# Fitting a minibinder to an RQC domain-containing protein

A tyrosine stood out on the target's surface, beside a lysine and close to an aspartate, offering an aromatic ring amid charged neighbours. The target was an RQC domain-containing protein from Coriobacteriia, and a 73-residue minibinder lay across this site with its second and third helices.

Target sequence: MVAWGQTHAGEGGVMGRRDRPRSPVYLNSGGVKASPEELAIILHGANSVVHLGGRSQLVKLLKGSRDKRILDRGLDADDSYGALSHLTLDEIARRVDWTIEEGYLDYYYEWRQPLLMFTKCGWELERPVAVESKFRCFCQDVEEGEMRMAERMADIKYDIQLDVIGLIAQRCDGRCLAHLEAWSSVATKRIRKKISWAERQIRARESGDDTRKP

Starting binder: TVEEIFESFYKFLQEIAKHLKGSDAKKLLRKMNDSFKKYFSEYKFGQINFEDLKEQVDILKKRYMRKFKKIKR

Backbone model:
Amino acid sequence: MVAWGQTHAGEGGVMGRRDRPRSPVYLNSGGVKASPEELAIILHGANSVVHLGGRSQLVKLLKGSRDKRILDRGLDADDSYGALSHLTLDEIARRVDWTIEEGYLDYYYEWRQPLLMFTKCGWELERPVAVESKFRCFCQDVEEGEMRMAERMADIKYDIQLDVIGLIAQRCDGRCLAHLEAWSSVATKRIRKKISWAERQIRARESGDDTRKP
Amino acid sequence: TVEEIFESFYKFLQEIAKHLKGSDAKKLLRKMNDSFKKYFSEYKFGQINFEDLKEQVDILKKRYMRKFKKIKR
């Protein structure tokens, strides 16, 4: 695996590439630090931006901007849309820059575009939050009788999908089985196998036989 | 190969773009492209394997073909 820490410093040391100039990234937190609560919000919002956009996109998402690029990606429907709307764009940008400077997020170039990514440290903080958030969405679907999970899970990282299924197996009862089957019908083979395992766990627990699992 | 999946996907996207016009079609094509870029990046960074990528892309194509048929003009 290539090192997680593809930093702008490494890019700055390689001048004279044959392609058109890359868009420079200038980080400036200006001494501003994100609070623990603000850091959590920034990392949670980053899930919808990583690999697709840069720090400007994340800042605009968190502000609740109606910028064309935000709207074209449907980010105005994102759970994190406007989560820091009480701050100005500049105040949000300084906090996002701080999270990059401190090594919770990083960037890399795809062609000439700098794109965000999680570092190992940032992902360790965000992963359990993301899993719990999506588990809550699944439970809400079950409660409301909605079958949106396949669409909501389509773009979510594989590890989060697997983790959510693990929580379902642990915490849910037979009321969720129809929703698991709906998800399974549009899932990849590896996800389908995990769903089947979860269904067996739930059925075994409800029958009082919880010890015969692979 | 991975290169074949990449090339095949963008040929598929280009073909749809030739036949569907309008802002709704453009938004849907953007969402489809964003989903592909996420899967491809997960593969590039070793978070999913080749078979996972291949299956995800096949499902993505089927899902969006249904949506494009509803927009048909």
């Amino acid at each position: 695996m290539v090192a997680w820490g593809q930093t702008h410093a490494g890019e700055g040391g390689v001048m004279g590439r044959r392609d058109r100039p890359r868009s420079p990234v200038y980080l400036n937190s200006g001494g501003v630090k994100a609070s623990p609560e603000e850091l959590a919000i920034i990392l949670h919002g980053a899930n919808s931006v990583v690999h697709l956009g840069g720090r400007s996109q994340l800042v605009k998402l968190l502000k609740g901007s109606r910028d064309k690029r935000i709207l074209d990606r449907g980010l105005d429907a994102d759970d994190s849309y406007g989560a820091l709307s009480h701050l100005t764009l500049d105040e949000i940008a300084r906090r996002v820059d701080w999270t990059i400077e401190e090594g919770y997020l990083d960037y890399y170039y795809e062609w000439r575009q700098p794109l965000l990514m999680f570092t190992k440290c940032g992902w360790e903080l965000e992963r359990p939050v993301a899993v719990e958030s999506k588990f809550r969405c699944f439970c809400q679907d079950v409660e409301e009788g909605e079958m949106r999970m396949a669409e909501r899970m389509a773009d979510i990282k594989y590890d989060i999908q697997l983790d959510v299924i693990g929580l379902i197996a642990q915490r849910c009862d037979g009321r969720c089985l129809a929703h698991l089957e709906a998800w399974s019908s549009v899932a990849t083979k590896r996800i389908r196998k995990k769903i089947s395992w979860a269904e067996r766990q739930i059925r075994a627990r409800e029958s009082g036989d919880d010890t015969r699992k692979p | 190969t991975v290169e074949e999946i990449f090339e095949s996907f963008y040929k598929f996207l280009q073909e749809i773009a030739k036949h569907l016009k309008g802002s709704d079609a453009k938004k849907l094509l953007r969402k489809m492209n964003d989903s592909f870029k996420k899967y491809f990046s997960e593969y590039k960074f070793g978070q999913i394997n080749f078979e996972d990528l291949k299956e995800q892309v096949d499902i993505l194509k089927k899902r969006y073909m249904r949506k494009f048929k509803k927009i048909k003009r």

All structures and binding outcomes here came from computation, and none was measured. Each variant was made from the best design so far, called the parent sequence. Target residues are labelled as such, and all others belong to the binder.

## Helix 3 and the tyrosine patch

The first variant combined D52→K, Q56→T and I59→T. D52 had paired with target R190, D52 and Q56 had touched target Y158, and I59 had covered target V186, A187 and T188. The mutations probably impaired binding severely. No reliable bound arrangement emerged, though placing lysine near an arginine while shrinking two packing residues may have been responsible.

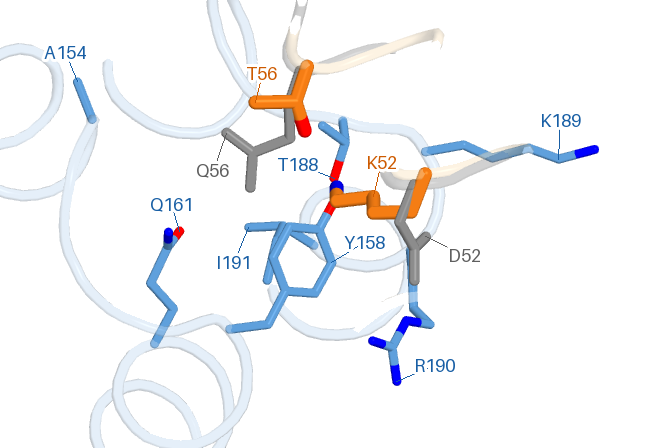
D52→K and Q56→T overlaid on the parent's pose, with old side chains gray, new ones orange and target residues, including Y158 and R190, blue. In every panel, a dashed line is a polar contact in that particular model; a bond that most other predictions lack is treated as absent in the text.

E42→D, D52→N and K67→M changed residues that had met target K157, R190 and E151, respectively. This variant was the weaker predicted binder. The binder shifted, and although D42 formed a salt bridge with target K157, N52 only grazed the surface and M67 had no lasting partner. The new pairing may not have covered those losses.

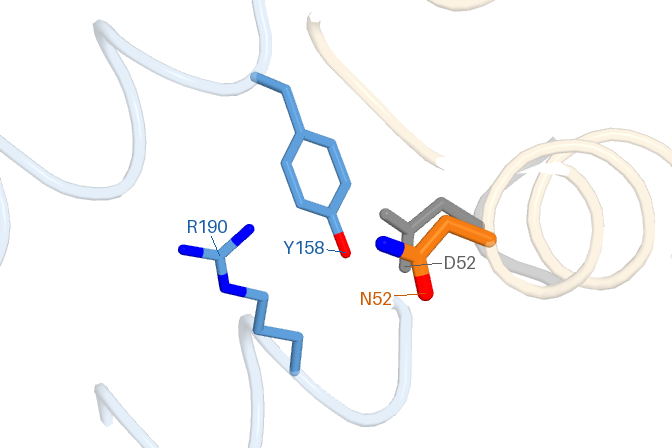
D52→N beside target Y158 and R190.

## The face of helix 2

S35→V, K38→Q, S41→A and K67→Q came next. S35 had hydrogen-bonded to target D155, K38 and S41 had rested on target L52 and H51, and K67 had paired with target E151. The set improved predicted binding and became the parent sequence.

V35 packed against target D155, which gained a hydrogen bond from Y64. A41 stayed on target H51 and F45 reached target M117, while Q38 and Q67 made little contact. Small nonpolar side chains may have seated helix 2 better, but no single mutation could be credited.

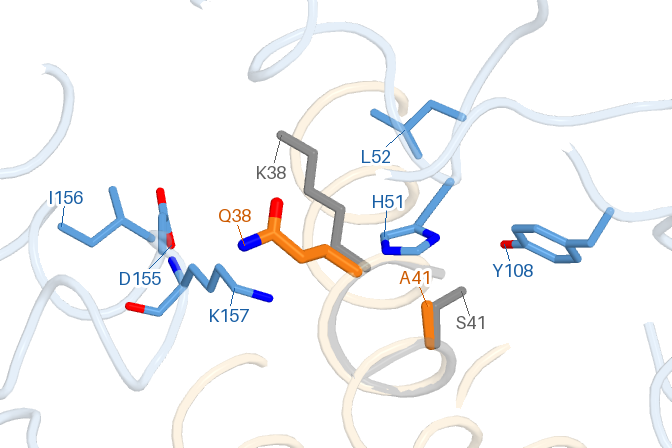
K38→Q and S41→A near target H51, L52 and K157.

F6→Y, E42→K and I48→R replaced residues lying against target M1, K157 and Y158. Together they likely disfavored complex formation strongly. R48 found a salt bridge with target D159, but the binder moved and K42 sat against target K157, where like charges plausibly repelled.

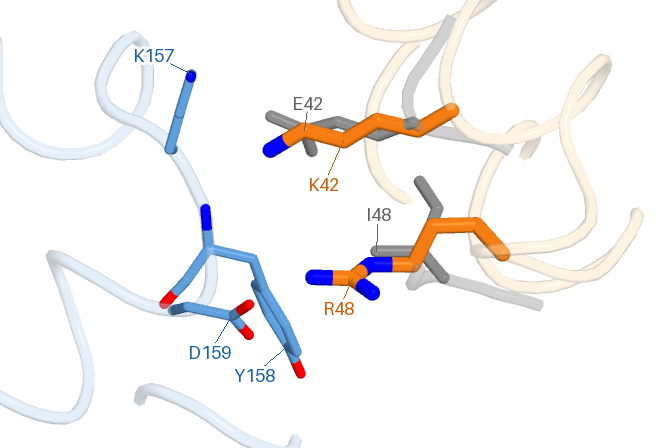
I48→R and E42→K with target K157, Y158 and D159.

Another variant carried F6→M, Y39→I, Q56→K and Y64→L. F6 had touched target M1 and Q56 target Y158 and T188, while Y39 and Y64 had hydrogen-bonded to the target's A154 backbone and D155. The modelled interaction kept roughly its strength. Positions 6, 39 and 64 lost contact, but in a shifted pose K56 and Q38 bonded to the target backbone at I156 and N47, perhaps compensating.

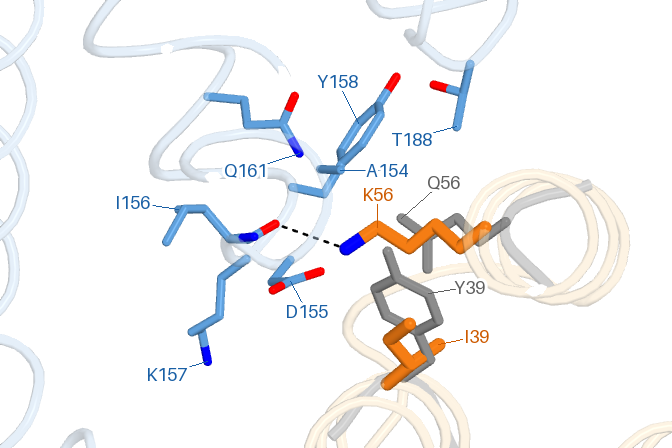
Q56→K and Y39→I near target A154, I156 and Y158.

F6→Y, K37→L, Q38→E and A41→K altered contacts with target M1, L52, K157 (a faint one) and H51, respectively. Predicted affinity decreased relative to the parent sequence. K41 gained bonds to target Y108 and E110, and L37 and E38 lay on target L52, so the contacts did not explain the decline.

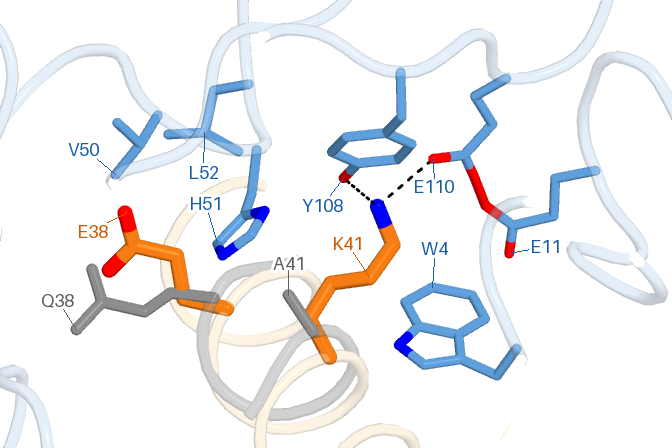
A41→K and Q38→E among target H51, L52, Y108 and E110.

R30→N, Q38→R and I48→V followed. R30 had sat against the similarly charged target R73, Q38 had brushed target K157, and I48 had leaned on target Y158. These mutations probably made little difference to binding. N30 bonded to the backbone of target D72, R38 reached target L52, and V48 kept the tyrosine contact, suggesting that a smaller side chain sufficed there.

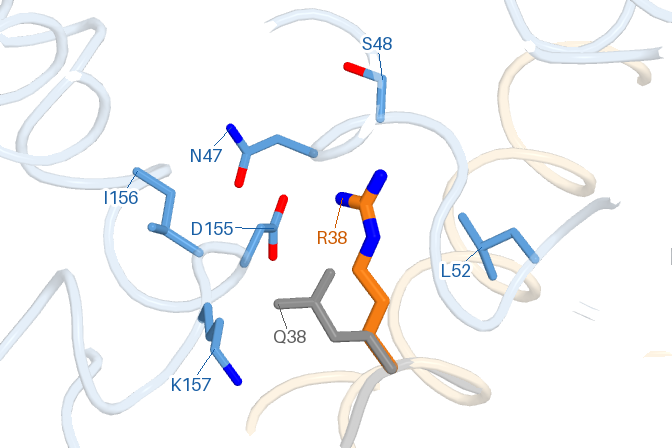
Q38→R near target N47, L52 and K157.

## Around the target's D155 and Y158

Q38→K, Y39→F and D52→L changed the light touch on target K157, the hydrogen bond to target A154 and the salt bridge with target R190. The variant was predicted to bind about as well as the parent sequence. K38 engaged target N47 and L52, F39 lay on target D155, and the binder's new leucine met target Y158. Packing may have offset the lost polar bonds.

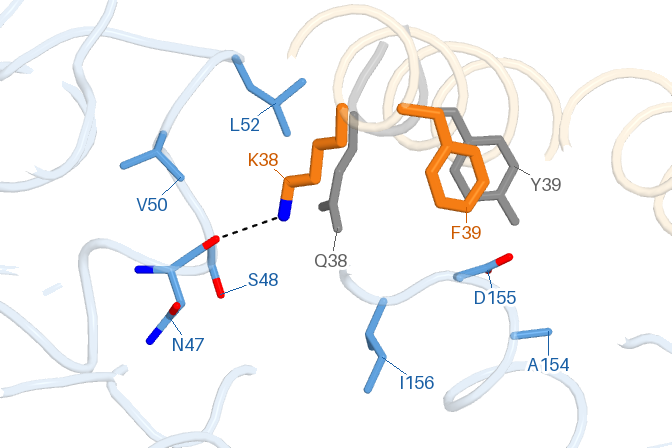
Q38→K and Y39→F with target N47, L52 and D155.

Q38→K and Y39→F were then combined with R30→N, which removed the arginine beside target R73. This did not appreciably move predicted binding. N30 again bonded to target D72, and F39 spread across target D155, I156 and Y158, while Q56 left that tyrosine. The hydroxyl of Y39 appeared dispensable.

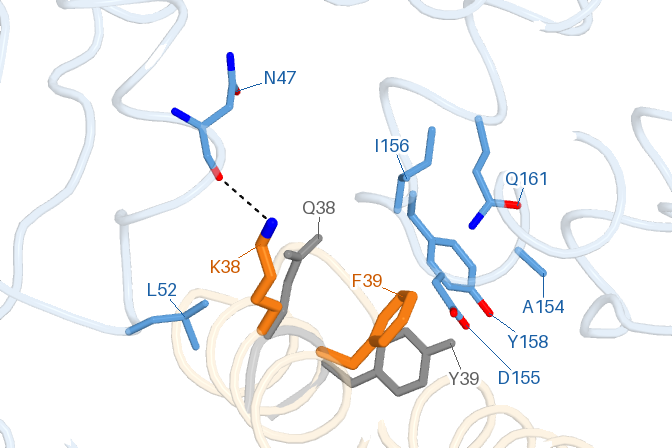
Y39→F and Q38→K near target L52, D155, I156 and Y158.

## The flanks and the connecting loop

F6→Y, F40→M, E55→D and R66→K were made together. F6 had touched target M1, F40 had no stable partner, E55 had held target T188 and K189, and R66 had skimmed target V186. The changes likely left complex formation unaffected. D55 retained the hydrogen bond to the backbone of target K189, so the shorter acid apparently did much the same job.

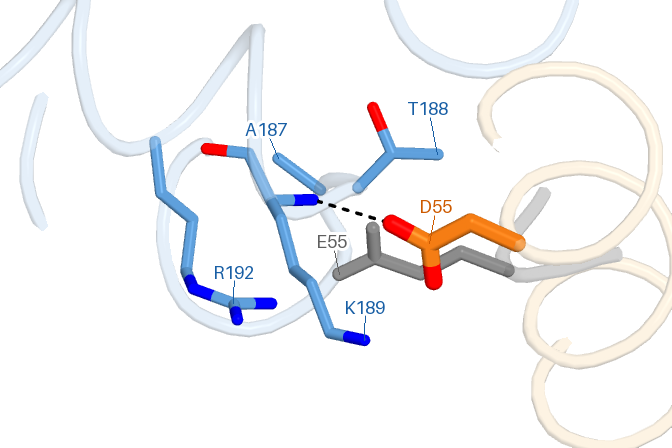
E55→D beside target T188 and K189.

A41→Q, Q47→P and R66→F replaced the alanine on target H51, a loop residue without steady contact and the arginine near target V186. The modelled interaction was badly undermined. Q41 still touched target H51, but the binder shifted and F45 lost target H51 and Y108. Extra bulk at 41 or proline's restricted backbone could have dislodged that ring.

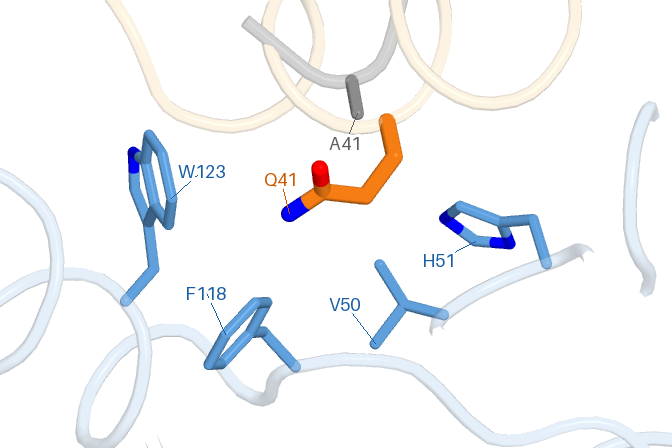
A41→Q near target V50 and H51, with the old binder overlaid on the new pose.

Q38→N, E42→K and K44→I involved the two residues near target K157 and a lysine without a lasting partner. Predicted affinity fell sharply, and the binder could not be placed with confidence. This second large loss with K42 pointed toward repulsion from target K157, although that mutation was never tested alone.

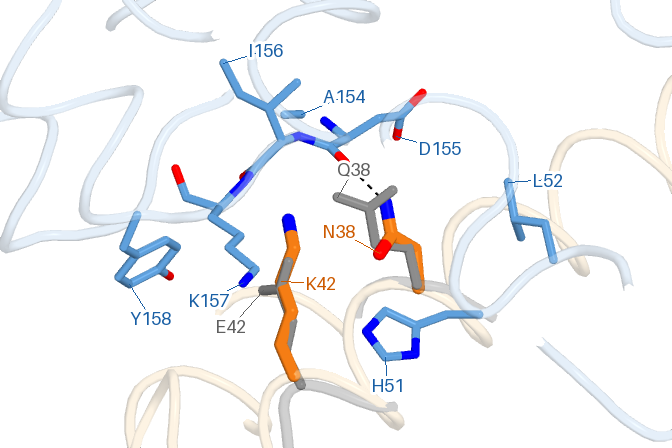
Q38→N and E42→K with target L52 and K157.

## Between helices 2 and 3

In the Q47→E, I59→M and L60→N variant, the old Q47 had been unengaged, I59 had rested on target V186 and T188, and L60 had grazed target D155. The combination probably impaired binding. E47 paired with target K157, but M59 kept only target V186. Isoleucine's branched shape may have fitted better, or polar N60 may have unsettled helix 3.

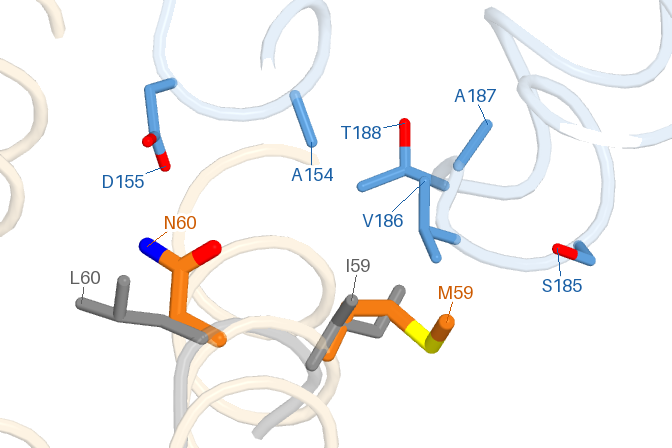
I59→M and L60→N near target D155, V186 and T188.

F6→M, V35→K and Y64→H changed the contact with target M1 and two residues pressed against target D155. The result was a weaker predicted binder. Despite its complementary charge, K35 hardly reached that aspartate, and M6 and H64 made no stable contact. Close packing there seemed more useful than an added positive charge.

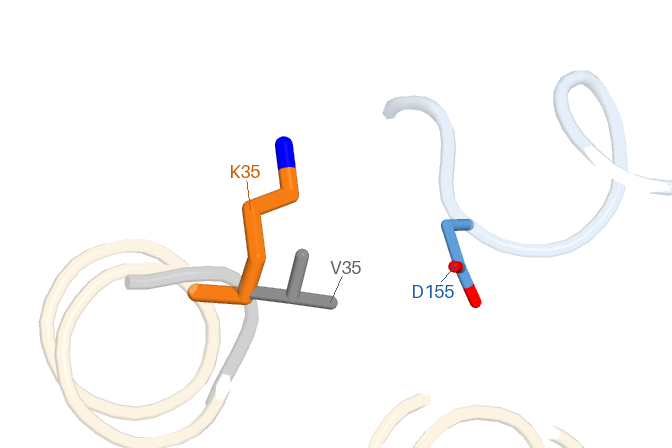
V35→K beside target D155.

Y39→W, I48→M and D52→L replaced the partners of target A154, Y158 and R190. They likely favored complex formation, and this variant became the parent sequence. In a shifted pose, W39 lay against target D155, the binder's L52 took over target Y158 as M48 let go, and Q38 bonded to the backbone of target N47.

Leucine suits an aromatic face, and tryptophan offers a broad packing surface. Because D52→L had also appeared in a neutral variant, the gain may have depended on its companions.

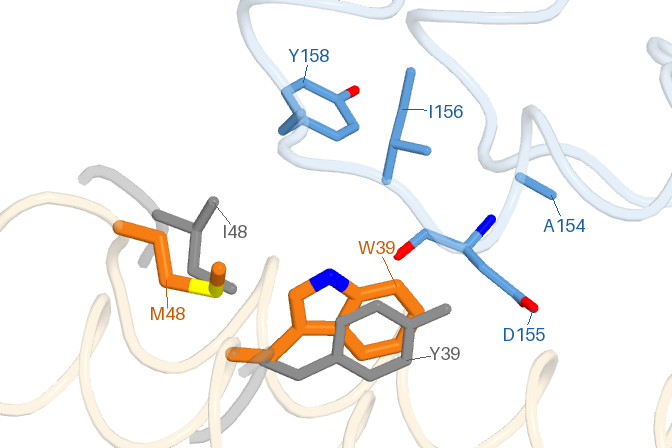
Y39→W and I48→M with target A154, D155 and Y158.

## The start of helix 2

S23→R, K27→L and R30→N changed two residues without stable contacts and the arginine near target R73. Predicted binding stayed about level, so the parent sequence was kept. All three new side chains engaged target D72, through a salt bridge, packing and a backbone hydrogen bond, respectively. Contacts at this edge apparently added little.

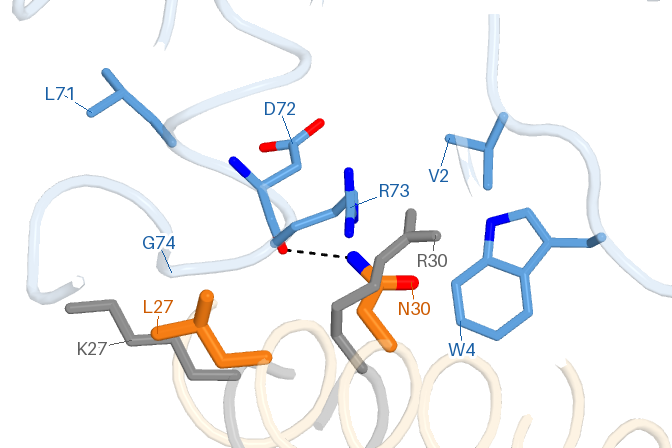
R30→N and K27→L near target L71, D72 and R73.

## The whole interface

The best design carried S35→V, K38→Q, Y39→W, S41→A, I48→M, D52→L and K67→Q. It was predicted to bind better than the starting binder, with a confidently modelled interface.

Final binder: TVEEIFESFYKFLQEIAKHLKGSDAKKLLRKMNDVFKQWFAEYKFGQMNFELLKEQVDILKKRYMRQFKKIKR

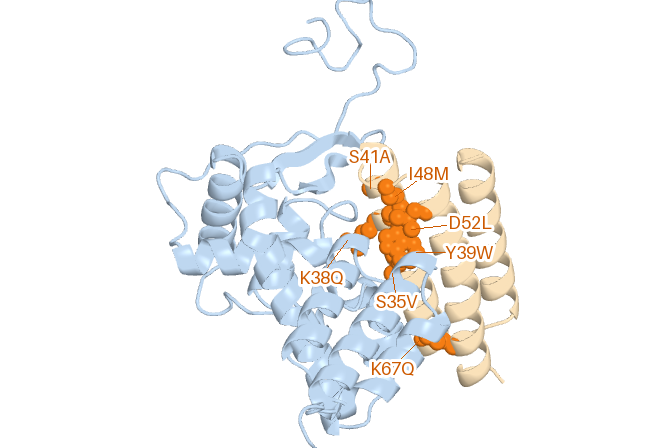
The final complex, with the target pale blue, the binder pale orange and side chains changed from the start as orange spheres.

Since mutations always came in groups, preferences at single positions remained inferences. On helix 2, the predictions favored compact nonpolar residues at 35 and 41, against target D155 and H51, with tryptophan at 39 and the F45 ring on target H51, Y108 and M117. Acidic D34 and E42 complemented target R73 and K157, while position 38 tolerated glutamine, lysine or arginine. On helix 3, they favored leucine at 52 against target Y158, an acid at 55 and isoleucine at 59 by target T188, with R63 and Y64 bonding to target D155.

The predictions argued against variants with lysine at 35, 42 or 52, long side chains at 41, proline at 47 or a replacement for I59. Overall, they favored snug packing along the two helices, while extra salt bridges brought no dependable gain.